# Mutating a minibinder against a PTS EIIB type-3 domain

The binder covers a largely helical patch on a PTS EIIB type-3 domain-containing protein from Chloroflexota. One side of the patch is mostly nonpolar, with valine, phenylalanine, glycine and methionine. The other offers proline, glutamine, arginine and tyrosine, with aspartates nearby.

Target sequence: MAEQKPFKVLIVCAMGMSSSLLENKTIEAGKNAGFEVQMNAITTPDVGRWDWQANWVDIVLVAPQVRYKRKSIAQAANPLGIIVQDIDVVTFGMVDGDKLFAQVRAALQARDSGTSVEALSGR

Starting binder sequence: ESLMEIAAREAEAFFDSHDGEPTDEELVEAVVEILQKYRKHPDYDILLGALKNFMNPDQQRQVMRRLN

The predicted pose of the binder on its target:
Amino acid sequence: MAEQKPFKVLIVCAMGMSSSLLENKTIEAGKNAGFEVQMNAITTPDVGRWDWQANWVDIVLVAPQVRYKRKSIAQAANPLGIIVQDIDVVTFGMVDGDKLFAQVRAALQARDSGTSVEALSGR
Amino acid sequence: ESLMEIAAREAEAFFDSHDGEPTDEELVEAVVEILQKYRKHPDYDILLGALKNFMNPDQQRQVMRRLN
């Protein structure tokens, strides 16, 4: 019986905002589906100096307020095998952990099936 | 089409139109416009709650002042 590896997720959000409720709901959705989700968050000022190698994750989720940086984040993170995707405004506004977990699961599943991180980051 | 889907489309357009982080004034003005447009909708309170999740407490305070 193989142990399922944790899904490692980083949220990039606007300064002064907390993503902890969305994080907790997403972790709970993963748990209910039989998966461990590890979530951390950083804010916009931190993203330009972020060490993507030292803090490797499977996927970066970009909050709607930070959407203007998605392309630059992807350019830095994609070469390291990190997927970068926007969080859709309904998921974010309704704090929908089930939808966000499903997004993460689908992205990692597609990556594991051979889809490039660049294609998964190009929305 | 639900109110949340309609408002989400407006919010998507707002965020997609910015090359940088919106200023507090831009965000507050956009949120007030959405809330005033749908003020009489039966799901107004749900919309208000969802839009608050895009704002920090200072921005929320500015919005609430303008709705009075």
């Amino acid at each position: 019986m193989a142990e399922q590896k944790p899904f490692k997720v980083l949220i990039v959000c606007a300064m002064g905002m907390s993503s902890s409720l969305l994080e907790n709901k997403t972790i709970e959705a993963g748990k209910n589906a039989g998966f461990e989700v590890q979530m951390n968050a950083i804010t916009t000022p931190d993203v330009g100096r972020w060490d993507w190698q030292a803090n490797w994750v499977d996927i970066v989720l970009v909050a709607p307020q930070v959407r203007y940086k998605r392309k630059s984040i992807a350019q830095a993170a994609n070469p390291l095998g990190i997927i970068v995707q926007d969080i859709d405004v309904v998921t974010f506004g309704m704090v929908d952990g089930d939808k966000l977990f499903a997004q993460v699961r689908a992205a990692l599943q597609a990556r594991d099936s051979g889809t490039s991180v660049e294609a998964l980051s190009g929305r | 089409e639900s109110l949340m889907e309609i408002a989400a489309r407006e919010a998507e357009a707002f965020f997609d139109s910015h090359d940088g982080e919106p200023t507090d004034e831009e965000l507050v003005e956009a949120v007030v416009e959405i809330l005033q447009k749908y003020r009489k909708h039966p799901d107004y309170d749900i919309l208000l709650g969802a839009l608050k999740n895009f704002m920090n407490p200072d921005q929320q305070r500015q919005v609430m002042r303008r709705l009075n």

Every structure and every effect on binding described here comes from computational prediction, and none is measured. Each step makes one mutation in the parent sequence, meaning the best binder so far.

Step 1. Mutating alanine 50 to methionine, in the binder's third helix, leaves predicted affinity about the same. The longer side chain keeps its contact with target Gly93 and also reaches Met94, but binder Glu12 and Phe15 lose interactions with target Val89. Gain and loss may cancel, and alanine stays.

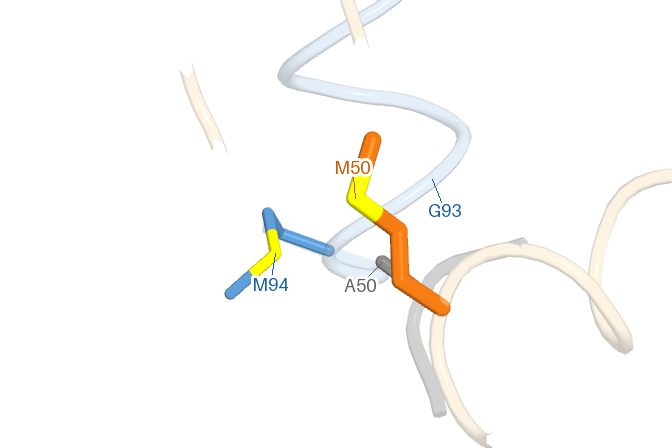
Alanine 50 to methionine beside target Gly93 and Met94, with the old side chain gray, the new one orange and target residues blue. Each close-up shows one of several predicted models, with close polar atoms joined by dashes; the text goes by what most predictions agree on, which may be fewer bonds.

Step 2. Changing proline 22 to asparagine, in a binder loop, lowers predicted affinity. Proline only grazes target Gln65, and asparagine makes no lasting contact. Binder Ala8 gains contact with target Val90, while Glu12 and Phe15 lose interactions with target Val89. Proline is kept, and its rigidity may help position the first helix.

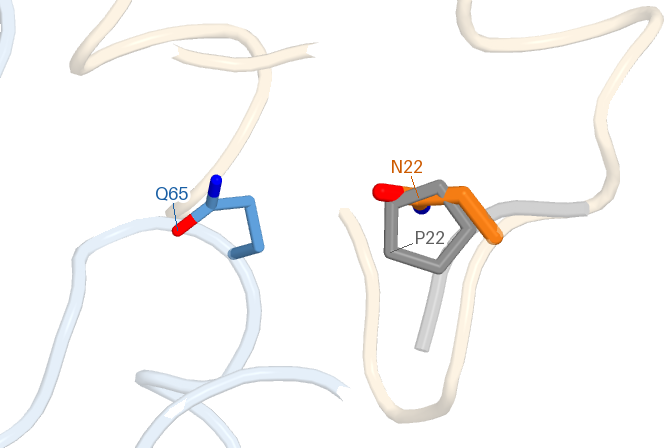
Proline 22 to asparagine, with target Gln65.

Step 3. With alanine 8 mutated to glycine in the first helix, predicted affinity is much higher. Either residue only brushes target Val89 and Val90, but binder Glu12 now rests against target Asp88, and binder Ile46 against target Met94. Glycine usually costs helix stability, yet removing a methyl group may let the binder settle closer. This variant becomes the parent sequence.

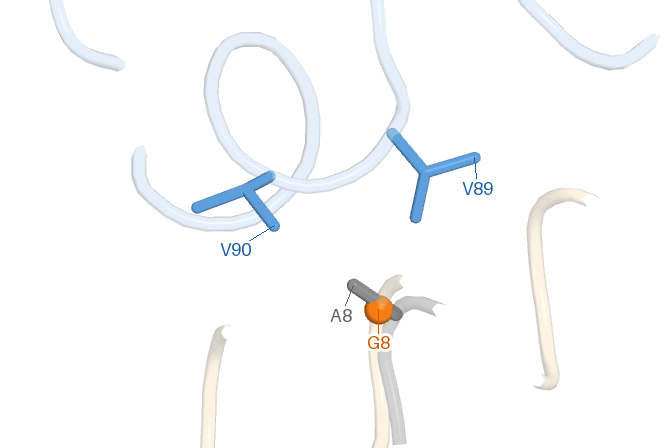
Alanine 8 to glycine, facing target Val89 and Val90.

Step 4. Phenylalanine 15 to leucine, in the first helix, gives lower predicted affinity. The ring lies against target Pro64, Gln65 and Val89, whereas leucine meets Pro64 and Arg67. The smaller side chain seems unable to bridge the two sides of the patch, so phenylalanine remains.

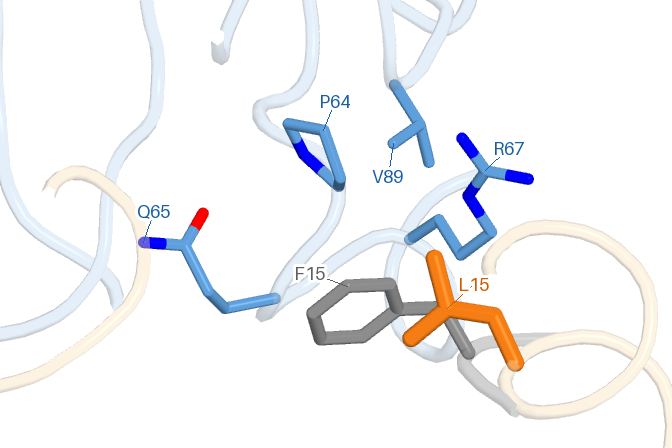
Phenylalanine 15 to leucine, among target Pro64, Gln65, Arg67 and Val89.

Step 5. Mutating asparagine 56 to tryptophan, in a binder loop, lowers predicted affinity and is not carried forward. Asparagine scarcely reaches the target loop at Gly16 and Met17, while tryptophan presses against both residues. The added contact does not explain the decline.

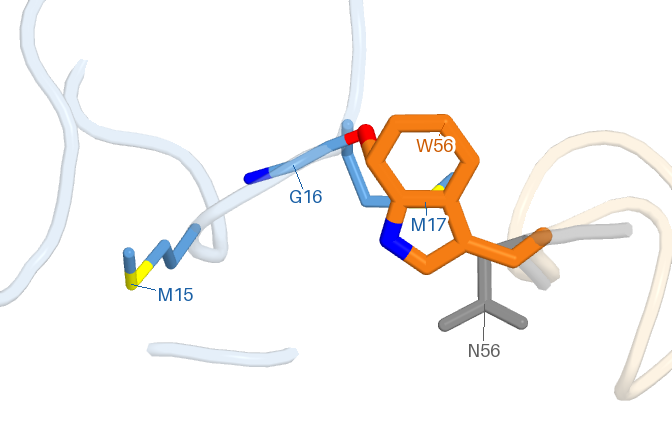
Asparagine 56 to tryptophan, near target Met15, Gly16 and Met17.

Step 6. Aspartate 19 to glutamate makes no appreciable difference to predicted affinity. This loop residue keeps its charge and, despite the extra length, still only skims target Tyr68. The parent sequence stands.

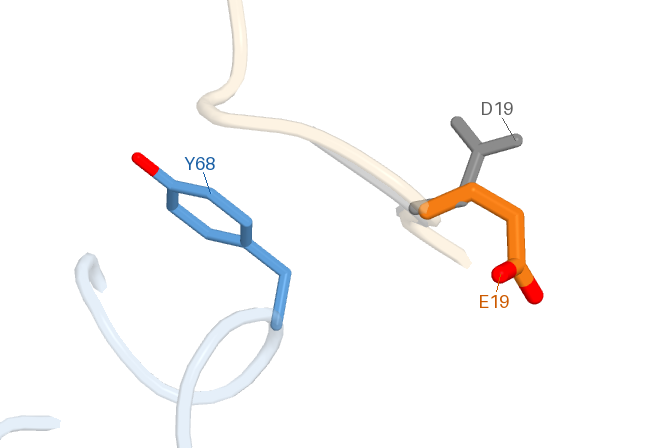
Aspartate 19 to glutamate, beside target Tyr68.

Step 7. After mutation of asparagine 53 to glutamine in the third helix, predicted affinity holds level. Asparagine hydrogen-bonds to the backbone of target Gly93, while glutamine instead lies against Phe92, Gly93 and Val95. The packing plausibly compensates for the lost bond, and asparagine is retained.

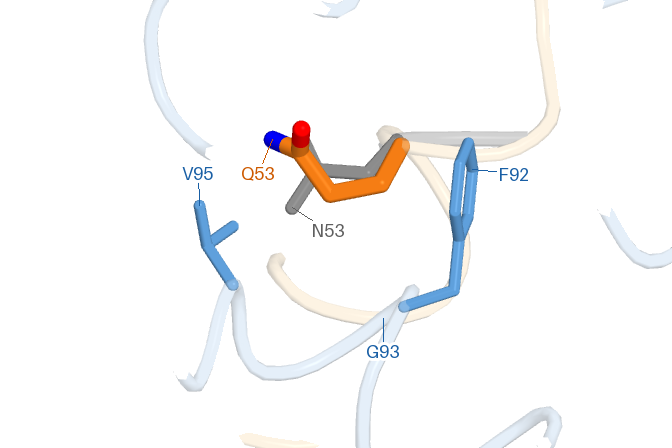
Asparagine 53 to glutamine, with target Phe92, Gly93 and Val95.

Step 8. Proline 22 to tyrosine sends predicted affinity much lower. The light touch on target Gln65 becomes a hydrogen bond to its backbone. However, binder Ala11 loses target Val89, and binder Glu12 loses both its packing against target Asp88 and its bond to the Val89 backbone. As with asparagine, replacing this loop proline appears to disturb the first helix, and proline stays.

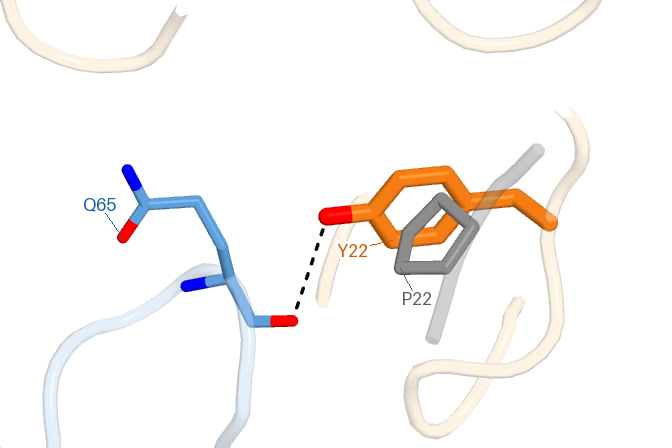
Proline 22 to tyrosine, next to target Gln65.

Step 9. Changing asparagine 53 to histidine leaves predicted affinity essentially unchanged. The ring gives up the hydrogen bond to target Gly93 and leans on Gly93 and Val95. This looks like another even exchange, and the mutation is not adopted.

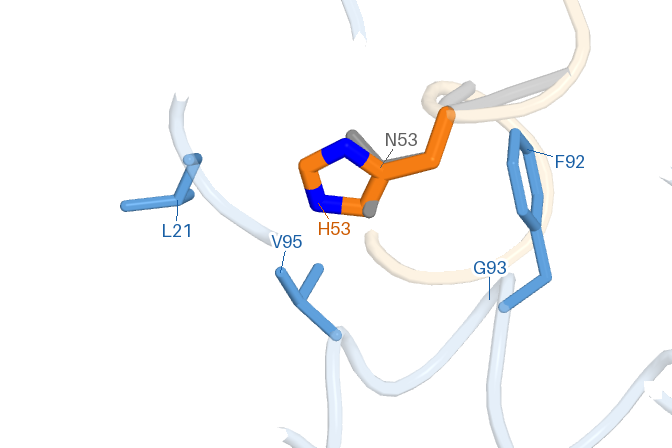
Asparagine 53 to histidine, with target Leu21, Phe92, Gly93 and Val95.

Step 10. With aspartate 19 mutated to alanine, predicted affinity is similar, so the parent sequence is kept. Contact with target Tyr68 is marginal before and after, suggesting that the negative charge contributes little here.

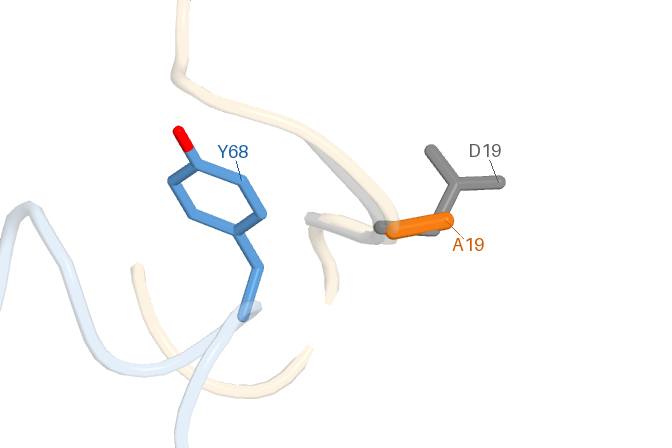
Aspartate 19 to alanine, near target Tyr68.

Step 11. Methionine 4 to proline, in the first helix, makes predicted affinity much lower. Both residues touch target Met94. Binder Glu12 gains packing against target Arg67 but loses it at Asp88, along with its hydrogen bond to Val89, and binder Ala11 also loses Val89. Proline lacks a backbone amide hydrogen and may distort the helix. Methionine remains.

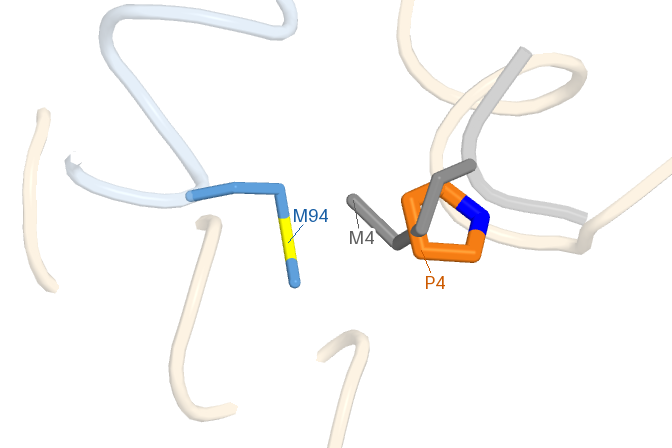
Methionine 4 to proline, beside target Met94.

Step 12. Mutating phenylalanine 15 to methionine lowers predicted affinity sharply. Methionine keeps target Gln65 but loses Pro64 and Val89, and the contacts of binder Ala11 and Glu12 shift as in step 11. Together with the leucine result, this suggests that the broad, rigid ring helps seat the helix. Phenylalanine is kept.

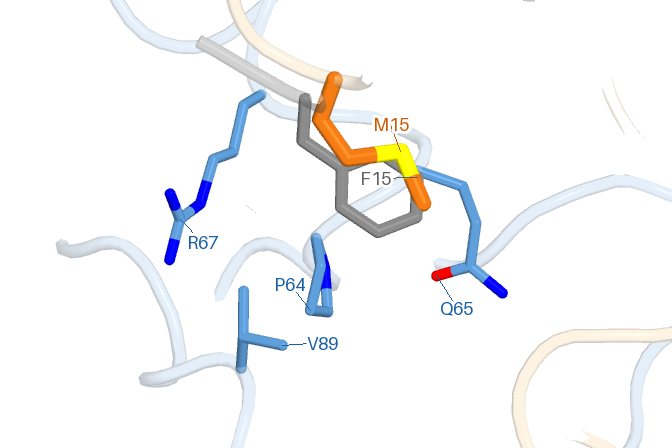
Phenylalanine 15 to methionine, among target Pro64, Gln65, Arg67 and Val89.

Step 13. Aspartate 19 to serine hardly moves predicted affinity, and aspartate stays. Like the other residues tried here, serine makes only glancing contact with target Tyr68, as might be expected of a tolerant position at the rim.

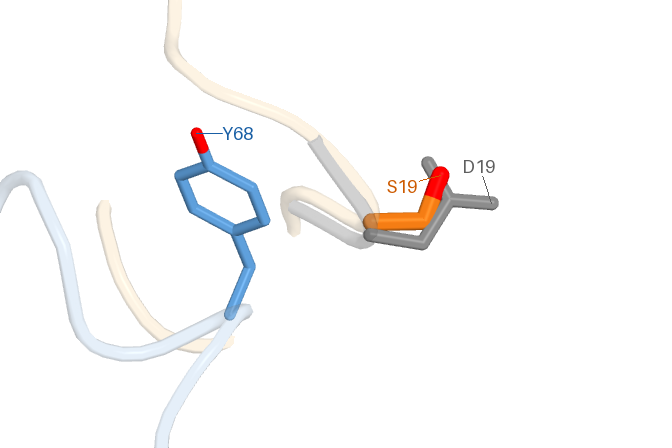
Aspartate 19 to serine, with target Tyr68.

Step 14. On mutating methionine 4 to phenylalanine, predicted affinity is far lower. The ring contacts target Met94 just as methionine does, so the contacts offer no explanation. With proline also disfavored, the position may need a flexible side chain that suits a helix. The parent sequence is unchanged.

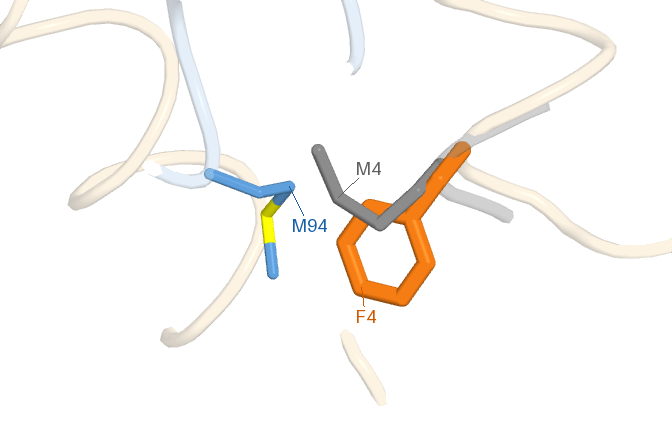
Methionine 4 to phenylalanine, next to target Met94.

Step 15. Phenylalanine 54 to leucine, in the third helix, gives higher predicted affinity. The ring contacts target Pro64, Val89, Phe92 and Gly93. Leucine keeps only Phe92 among these, and its backbone still hydrogen-bonds to target Gln65. Elsewhere, binder Phe15, Ala50 and Asn53 gain packing against target Arg67, Met94 and Gly93, respectively. Less bulk may let these neighbors approach, and leucine enters the parent sequence.

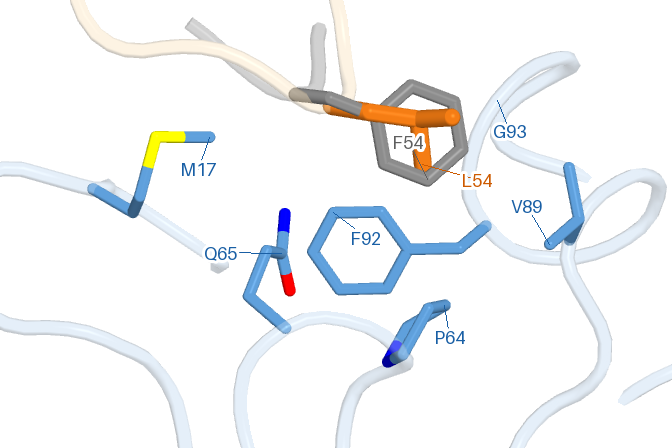
Phenylalanine 54 to leucine, with target Met17, Pro64, Gln65, Val89, Phe92 and Gly93.

Step 16. Changing glutamate 21 to asparagine, in a binder loop, leaves predicted affinity much lower. Both residues rest on target Tyr68. Binder Asp19 gains a backbone hydrogen bond with that tyrosine, binder Leu54 gains target Val89 and Gly93, and binder Glu12 no longer holds its charge near target Asp88. Yet binder Ala11 loses target Val89, and binder Phe15 loses target Arg67. A shifted first helix may outweigh the gains, and glutamate is retained.

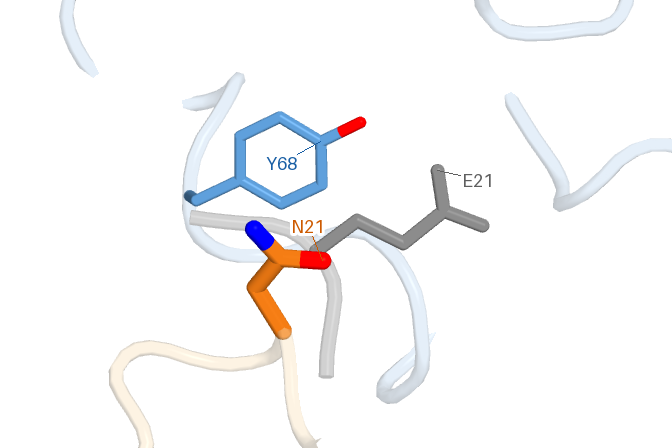
Glutamate 21 to asparagine, beside target Tyr68.

Step 17. With glutamate 12 mutated to aspartate in the first helix, predicted affinity is higher. Aspartate preserves the salt bridge to target Arg67, the packing against Asp88 and Val89, and the hydrogen bond to the Val89 backbone. Its own backbone now bonds to Arg67, and binder Leu54 gains target Val89. The shorter side chain may draw the helix inward, even though it remains near the like charge of Asp88 and binder Asp16 now nears target Asp86. The mutation is kept.

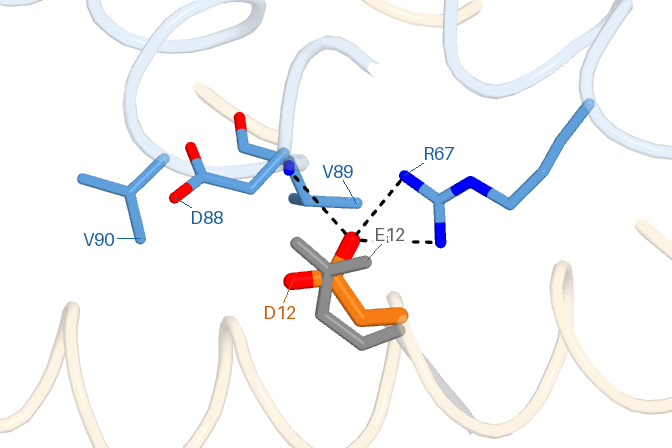
Glutamate 12 to aspartate, with target Arg67, Asp88, Val89 and Val90.

The best design overall combines alanine 8 to glycine, phenylalanine 54 to leucine and glutamate 12 to aspartate. Its predicted affinity is much higher than that of the starting binder, and its interface is modelled with confidence.

Final binder sequence: ESLMEIAGREADAFFDSHDGEPTDEELVEAVVEILQKYRKHPDYDILLGALKNLMNPDQQRQVMRRLN

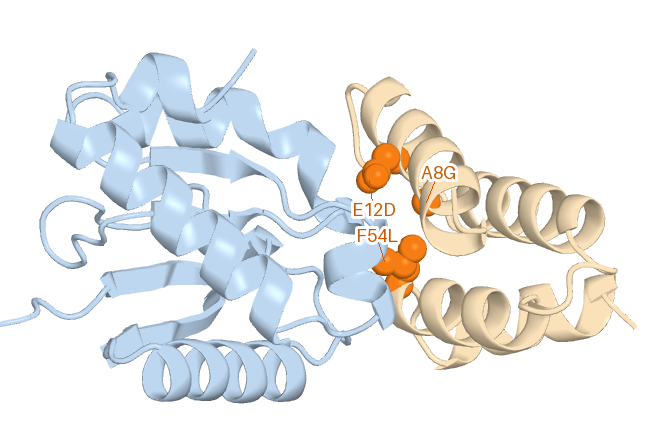
The final complex, with the target pale blue, the binder pale orange and side chains that differ from the start as orange spheres.

For this target, the predictions favor a closely seated first helix. That means glycine at binder position 8, a short acid at 12 and an aromatic ring at 15 spanning target Pro64, Gln65, Arg67 and Val89. Binder Asp12 and Asp16 pair with target Arg67, while binder Ala11 rests on target Val89, though positions 11 and 16 are untested. On the nonpolar side, the predictions favor methionine at 4 against target Met94 and leucine at 54 against target Val89 and Phe92, with binder Ile46, Ala50 and Asn53 covering target Gly93 and Met94. In the binder's loop they favor Glu21 against target Tyr68, followed by Pro22.

Binder positions 19, 50 and 53 tolerate the alternatives tried. The predictions disfavor proline at 4, leucine or methionine at 15, asparagine at 21 or 22, and the aromatic residues tried at 4, 22, 54 and 56. Every retained mutation makes a side chain smaller, which suggests that a close fit across the patch matters more than extra contact at any one position.